Cystatin-B, here from the eel genus Anguilla, is a small inhibitor of cysteine proteases. The site in question spans a glycine-rich loop, part of a helix, several strands and the loops that follow them. The binder is a nanobody, and both chains are numbered sequentially, without an antibody numbering scheme.

Target: MGHIVGYHCPFTCDPKHCAVSKFSLIIMPLCGGTGAPQDATPEVQKICDEIKSQSEEDAGKKFDDFKAKSFASQVVAGTNYFIKVHVGGDDYVHLCVHRPLPCANQPLKLLRQETGKLHHEPIGYF

Starting nanobody: EVQLVESGGGQVETGGSLRLSCQASGSISNGLQMAWFRQRPGKEREFVATIAMRDDTTTYGSSVKGRFTISRDNAKSTVYLQMNSLKPEDTAVYYCYAEQGALRSWGQGTQVTVSS

Here is the predicted structure of the unmutated complex.
Amino acid sequence: MGHIVGYHCPFTCDPKHCAVSKFSLIIMPLCGGTGAPQDATPEVQKICDEIKSQSEEDAGKKFDDFKAKSFASQVVAGTNYFIKVHVGGDDYVHLCVHRPLPCANQPLKLLRQETGKLHHEPIGYF
Amino acid sequence: EVQLVESGGGQVETGGSLRLSCQASGSISNGLQMAWFRQRPGKEREFVATIAMRDDTTTYGSSVKGRFTISRDNAKSTVYLQMNSLKPEDTAVYYCYAEQGALRSWGQGTQVTVSS
């Protein structure tokens, strides 16, 4: 079985949508609709700038660099962003950030973070 | 930037059906995600439905699940909302929503009015 069932998301999702290909096993639990990973944009960097203090508090350290590199997203009641962020040297963090709709007038929320990531590790859902 | 054009709104009796459509245009990438929201009188804008453009995974708001169906036409960058068993409380402005590169885009909205 090539599927990994370890991803959890705040919305109900079907982890079996990622099918085994003819020549490889591809496992991707999908939740609430998925987009392919993309290069970061200025808008994604604005999200990172806003969430930086929560990321530092959760990581227990300050980051001198906080540059978004890539992201993926899922539309829910708001949007969950999965962002790969360069924090200096060969050190990266992966963020899961919830952005509410503007009409909800609520701040961004850091849902999860993985620290100690490396340059070659792609952003994904976690 | 993505532009959105909704159509298909109108007036219908309780129990009736309408089909909304929304076509996206402009700078479209494979990361585009589309959804429907609505704003009922005196209420905040609320989520109705979304469909993943990559894998057809659908999600619905609880008040519309089982009555509304979202679908898409990838060749046209278009999503549809089939609304069945309409109730007066479904009266709202329905907005198409798109997100790409963390940039949010809204349509102008289309009025749906469900009469008793």

All structures and binding effects described here come from prediction rather than measurement. Each round makes one edit to the parent, the best design up to that point.

## Round 1: D55T

The D55T variant is predicted to bind about as strongly as the parent. Neither aspartate nor threonine holds a steady target contact from this CDR2 position. The pose shifts and contacts are traded elsewhere, with no net benefit.

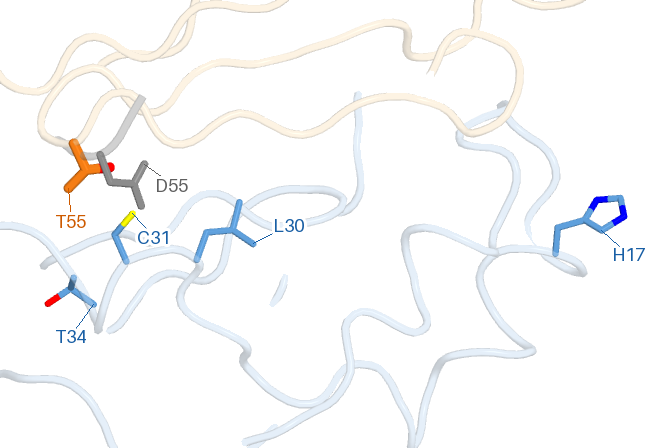
D55T near target H17, L30, C31 and T34, with the old side chain gray, the new one orange and target residues blue. The close-ups each come from a single predicted structure, whose polar contacts are dashed; the text counts only contacts that most of the models share.

## Round 2: Y97V

Y97V probably brings a large loss in affinity, according to the model. The CDR3 tyrosine rests against target V75, whereas the valine variant has no reliable pose. The large ring may fill space or brace CDR3 in a way that valine cannot.

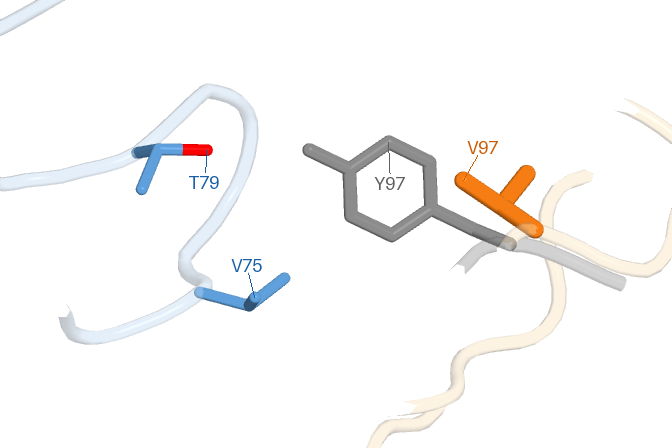
Y97V with target V75 and T79.

## Round 3: S29Y

Introduced into CDR1, S29Y has essentially no predicted effect on binding. Serine only grazes target Q38, and the much larger tyrosine does no more. Added bulk seems to earn little at the rim of the site.

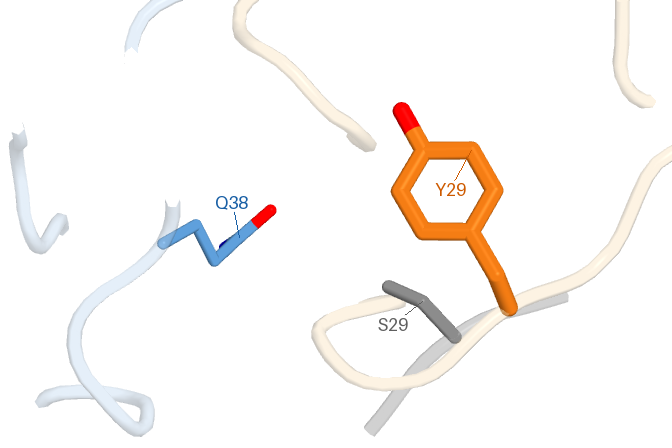
S29Y beside target Q38.

## Round 4: R54G

In the model, R54G engages the target about as strongly as the parent does. The CDR2 arginine lies against target A36, while glycine merely brushes target G33 and T34. Binder E99 also gains a salt bridge to target R99 and loses its packing on target Y81. The arginine appears dispensable in this parent.

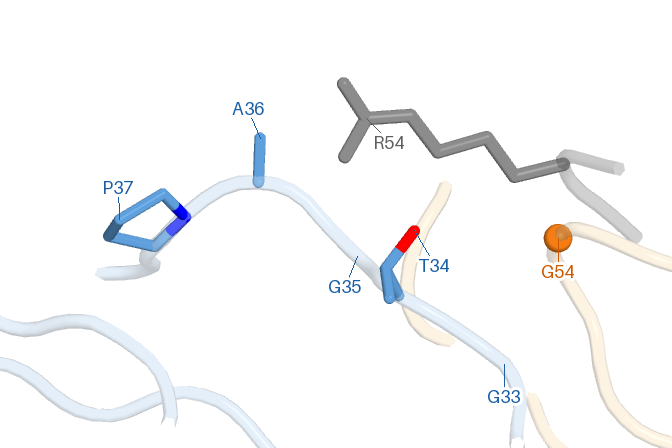
R54G along target residues G33 to P37.

## Round 5: G101K

G101K is best regarded as neutral for predicted binding. This CDR3 position keeps its backbone hydrogen bond to target T41, and lysine adds packing against the same residue. There is evidently room for a side chain, although this long, charged one brings no advantage.

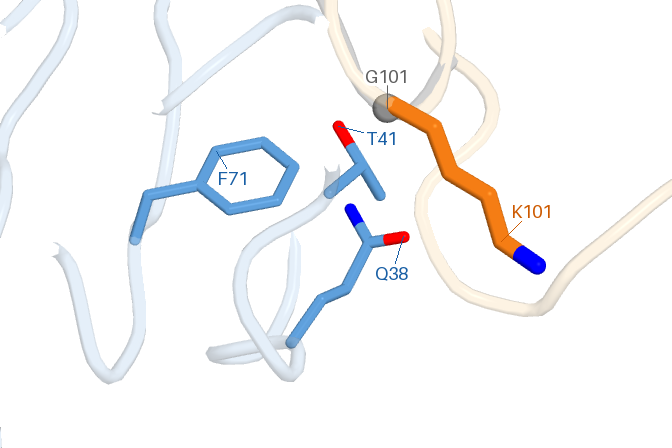
G101K with target Q38, T41 and F71.

## Round 6: A102S

The A102S variant is predicted to bind far less strongly than the parent. The CDR3 alanine nestles against target E43 and Y81, with a backbone hydrogen bond to target R99. Serine leaves the model without a dependable pose. A likely reason is that this snug spot suits a methyl group, and a hydroxyl would shed water without finding a partner.

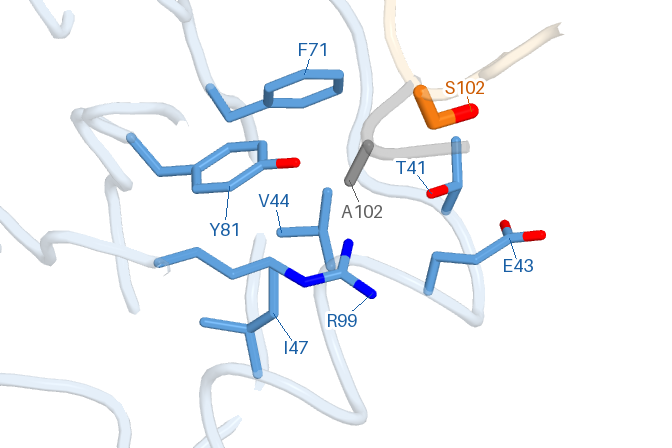
A102S among target E43, V44, Y81 and R99.

## Round 7: R104N

For R104N, the expectation is a loss in affinity. The CDR3 arginine packs against target R99 and P102 and hydrogen-bonds to the backbone of target R99 and P100, despite the nearby positive charge. The asparagine variant cannot be placed with confidence. Its short polar side chain probably offers too little hydrocarbon surface.

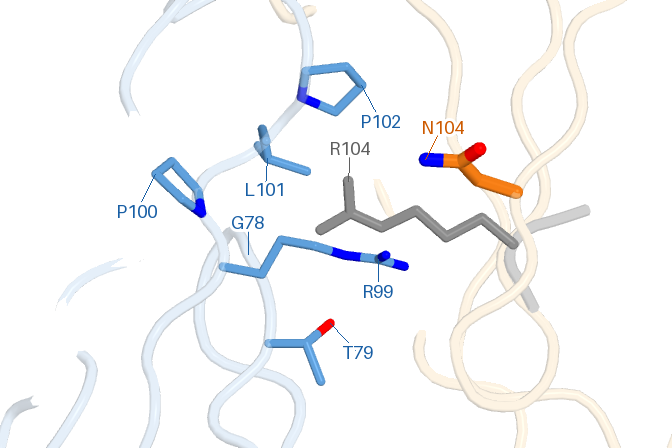
R104N with target R99, P100, L101 and P102.

## Round 8: A102R

A102R severely impairs predicted binding. Alanine's fit against target E43 and Y81 again gives way to an uncertain pose. Arginine might in principle pair with that glutamate, but it probably lacks the room. Together with serine, it suggests a position that needs to be both small and nonpolar.

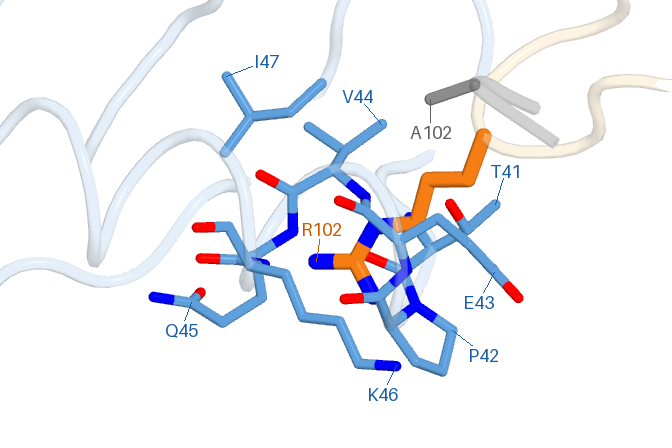
A102R laid onto the parent's pose, near target T41, E43, V44 and I47.

## Round 9: R104L

The R104L variant is modelled to engage the target about as well as the parent. Leucine gives up arginine's hydrogen bonds but keeps the packing on target R99 and removes the like-charge pairing. As the pose shifts, framework F37 and F47 gain contacts along target L101 to C103, while binder Q33 loses its bonds to target S73. The contrast with asparagine suggests that aliphatic surface matters here.

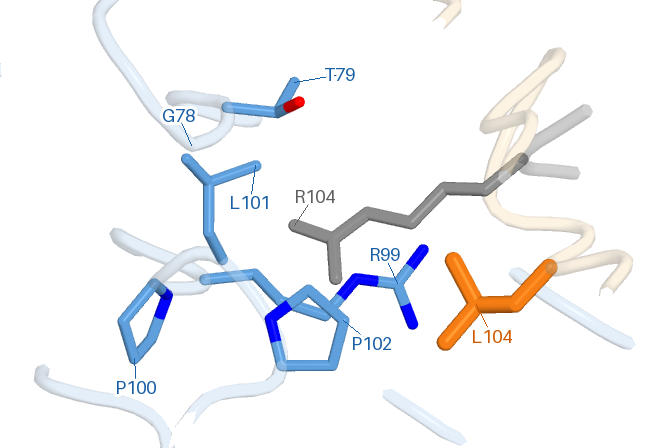
R104L with target R99, P100, L101 and P102.

## Round 10: L32D

L32D counts as an upgrade to predicted binding. The CDR1 leucine has no steady target contact, whereas aspartate hydrogen-bonds to target Q38. An idle hydrophobic group thus becomes an acceptor facing an amide, which plausibly explains the gain. Elsewhere, binder E99 forms its salt bridge to target R99 and some packing is lost. That includes binder Y97 on target V75, so this contact alone is unlikely to explain round 2. The variant becomes the parent.

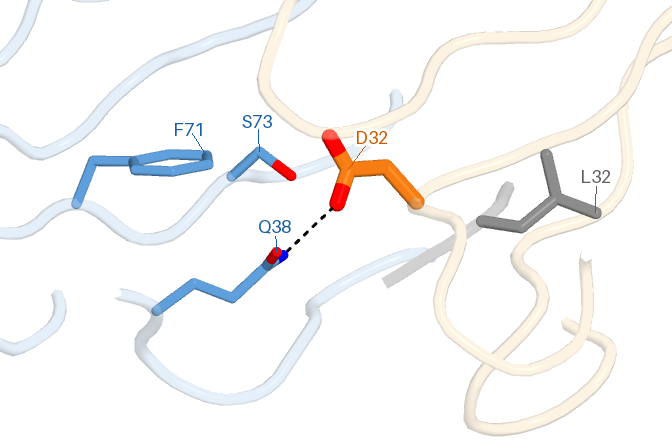
L32D with target Q38, F71 and S73.

## Round 11: D32K

The D32K variant is predicted to bind less strongly than the new parent. The hydrogen bond to target Q38 disappears, lysine finds no lasting partner, and the pose moves. Being polar is apparently not enough: unlike aspartate, neither lysine nor leucine has a side chain that accepts hydrogen bonds.

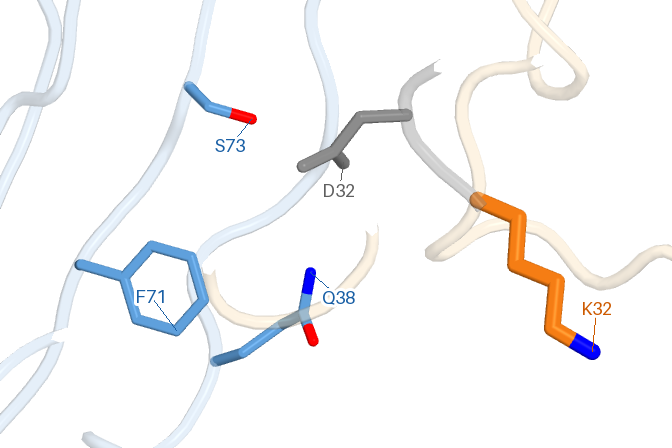
D32K with target Q38, F71 and S73.

## Round 12: R104Y

The likely result of R104Y, as computed, is lower affinity. Arginine's packing on target R99 and P102 and its bond to the target P100 backbone shrink to a glancing contact with R99, in a shifted pose. A rigid ring may be less able than arginine or leucine to settle against that side chain.

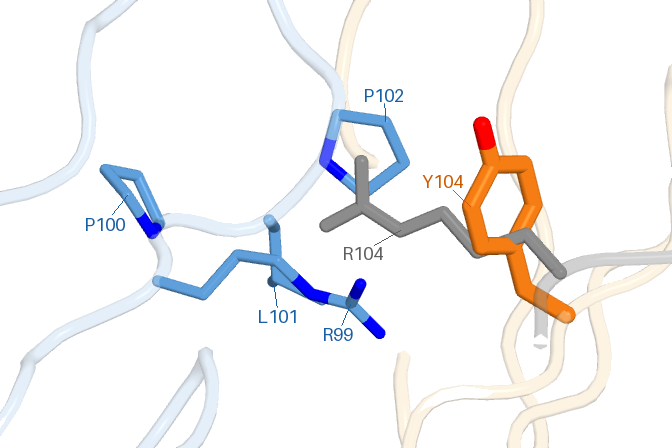
R104Y with target R99, P100, L101 and P102.

## Round 13: Q33L

Placed in CDR1, Q33L leaves predicted binding about unchanged. Glutamine packs on target V75 and, in this parent, hydrogen-bonds to target T79. Leucine keeps only the packing, and the pose adjusts. Either that bond is worth little or the better hydrophobic match to valine offsets its loss.

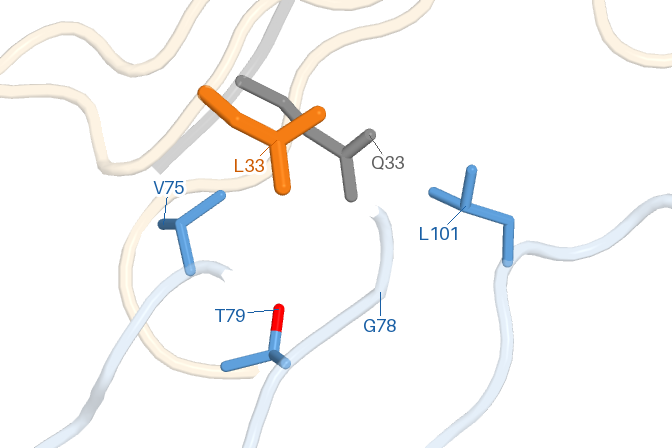
Q33L with target V75, G78, T79 and L101.

## Round 14: G101L

In the model, G101L engages the target more strongly than the parent does. Leucine preserves the backbone hydrogen bond to target T41 and adds packing there. Lysine did the same in an earlier parent without benefit, so the difference may lie in having an uncharged, branched side chain near target F71. The accompanying shift may also contribute: binder D32 gains a bond to target S73 and binder R54 meets target G33, although binder F37 leaves target L101. This variant is the next parent.

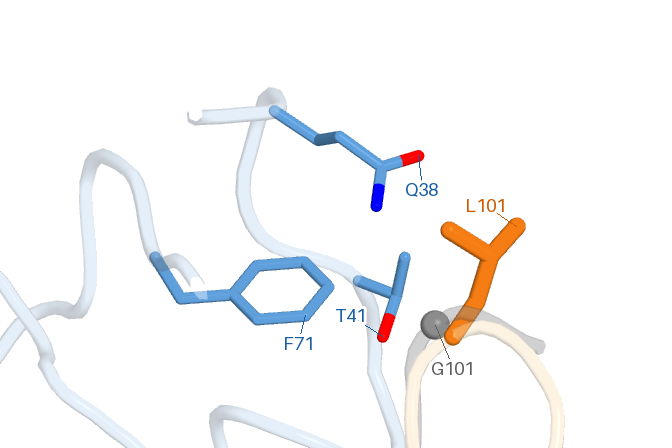
G101L with target Q38, T41 and F71.

## Round 15: L103E

L103E can be treated as a neutral edit for predicted binding. Leucine and glutamate both lie against target E43 from this CDR3 position, and binder D55 picks up contact with target G32. Tolerance of an acid beside an acid suggests that the charges can point into solvent.

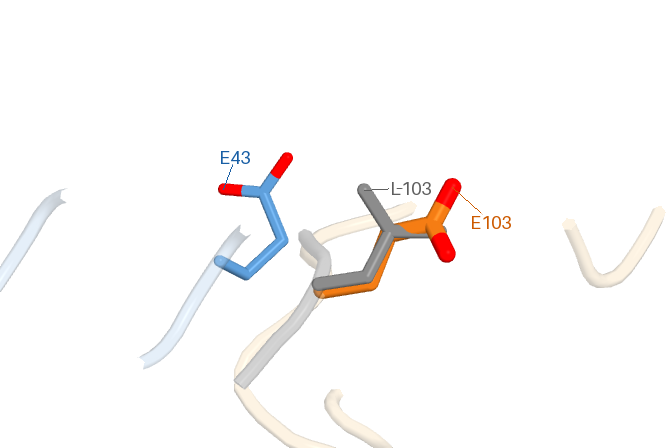
L103E beside target E43.

## Round 16: A52T

The A52T variant is predicted to bind less strongly than the parent. The CDR2 alanine now packs on target V75, and so does threonine. The contacts do not explain the loss, though a branched, polar side chain may fit less comfortably.

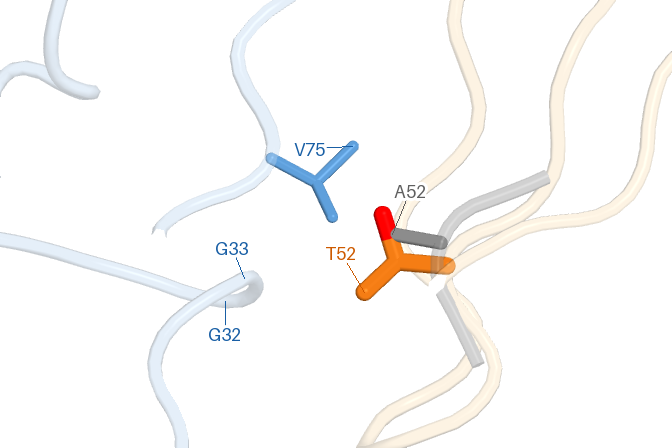
A52T with target G32, G33 and V75.

## Round 17: Q33R

For Q33R, the model points to a probable gain in affinity. Glutamine packs on target V75 and hydrogen-bonds to target T79 and the G78 backbone. Arginine keeps both bonds, adds one to the target V76 backbone, and packs on target L101 in place of V75. Its reach and multiple donors appear well matched to the carbonyls of this turn. The gain comes despite loss of the salt bridge between binder E99 and target R99, and the edit is carried forward.

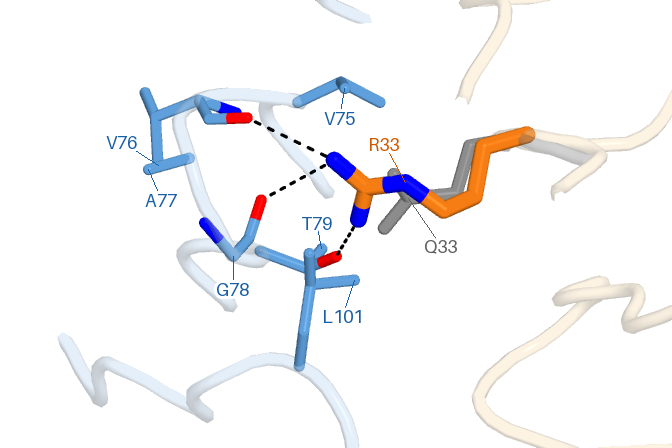
Q33R with target V75 to T79 and L101.

## Round 18: R33L

In this parent, R33L greatly impairs predicted binding. Leucine returns to target V75 and forfeits the bonds to target V76, G78 and T79, along with arginine's packing on target L101. The restored E99 salt bridge and new packing by binder T50 do not compensate. Leucine could stand in for glutamine in round 13, but it apparently cannot replace arginine's fuller network.

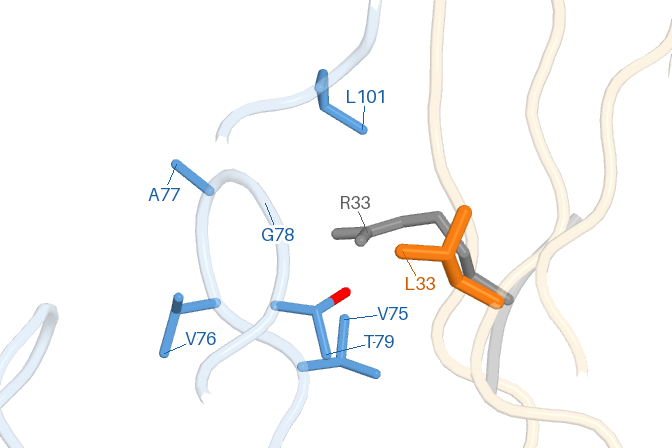
R33L with target V75 to T79 and L101.

## What the target favors

The best design combines L32D, G101L and Q33R. It is predicted to bind far better than the starting nanobody, with a confidently modelled interface.

Final nanobody: EVQLVESGGGQVETGGSLRLSCQASGSISNGDRMAWFRQRPGKEREFVATIAMRDDTTTYGSSVKGRFTISRDNAKSTVYLQMNSLKPEDTAVYYCYAEQLALRSWGQGTQVTVSS

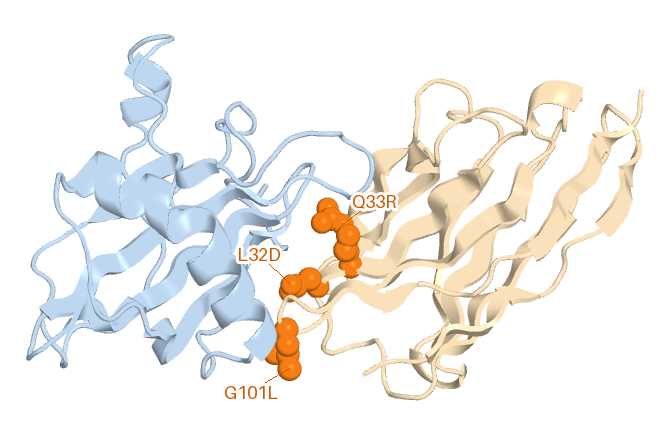
The final complex, with the target pale blue, the binder pale orange and side chains that differ from the start as orange spheres.

In CDR1, the predictions favor complementary hydrogen bonding. Binder position 32 prefers a short acceptor, aspartate, which ends up paired with target S73. Position 33 prefers arginine, a long donor that reaches target T79 and the backbone of V76 and G78.

In CDR3, they favor closely fitted nonpolar surfaces. Leucine at binder position 101 covers target T41 and F71, and alanine at 102 tucks against target E43, V44 and Y81. Both also form backbone hydrogen bonds. Binder Y97, finally resting on target P102, is worth keeping, and position 104 suits arginine or leucine against target R99. Framework residues F37, R45, F47 and W106 complete the contact with target L101 to C103.

The edits most clearly disfavored are a polar or large residue at binder position 102, valine at 97 and leucine in place of arginine at 33. Lysine at 32, threonine at 52 and asparagine or tyrosine at 104 also lower predicted affinity. Positions 29, 54, 55 and 103 each tolerate the substitution tried. The salt bridge from binder E99 to target R99 is a poor guide, since it appears alongside predicted gains, losses and ties alike.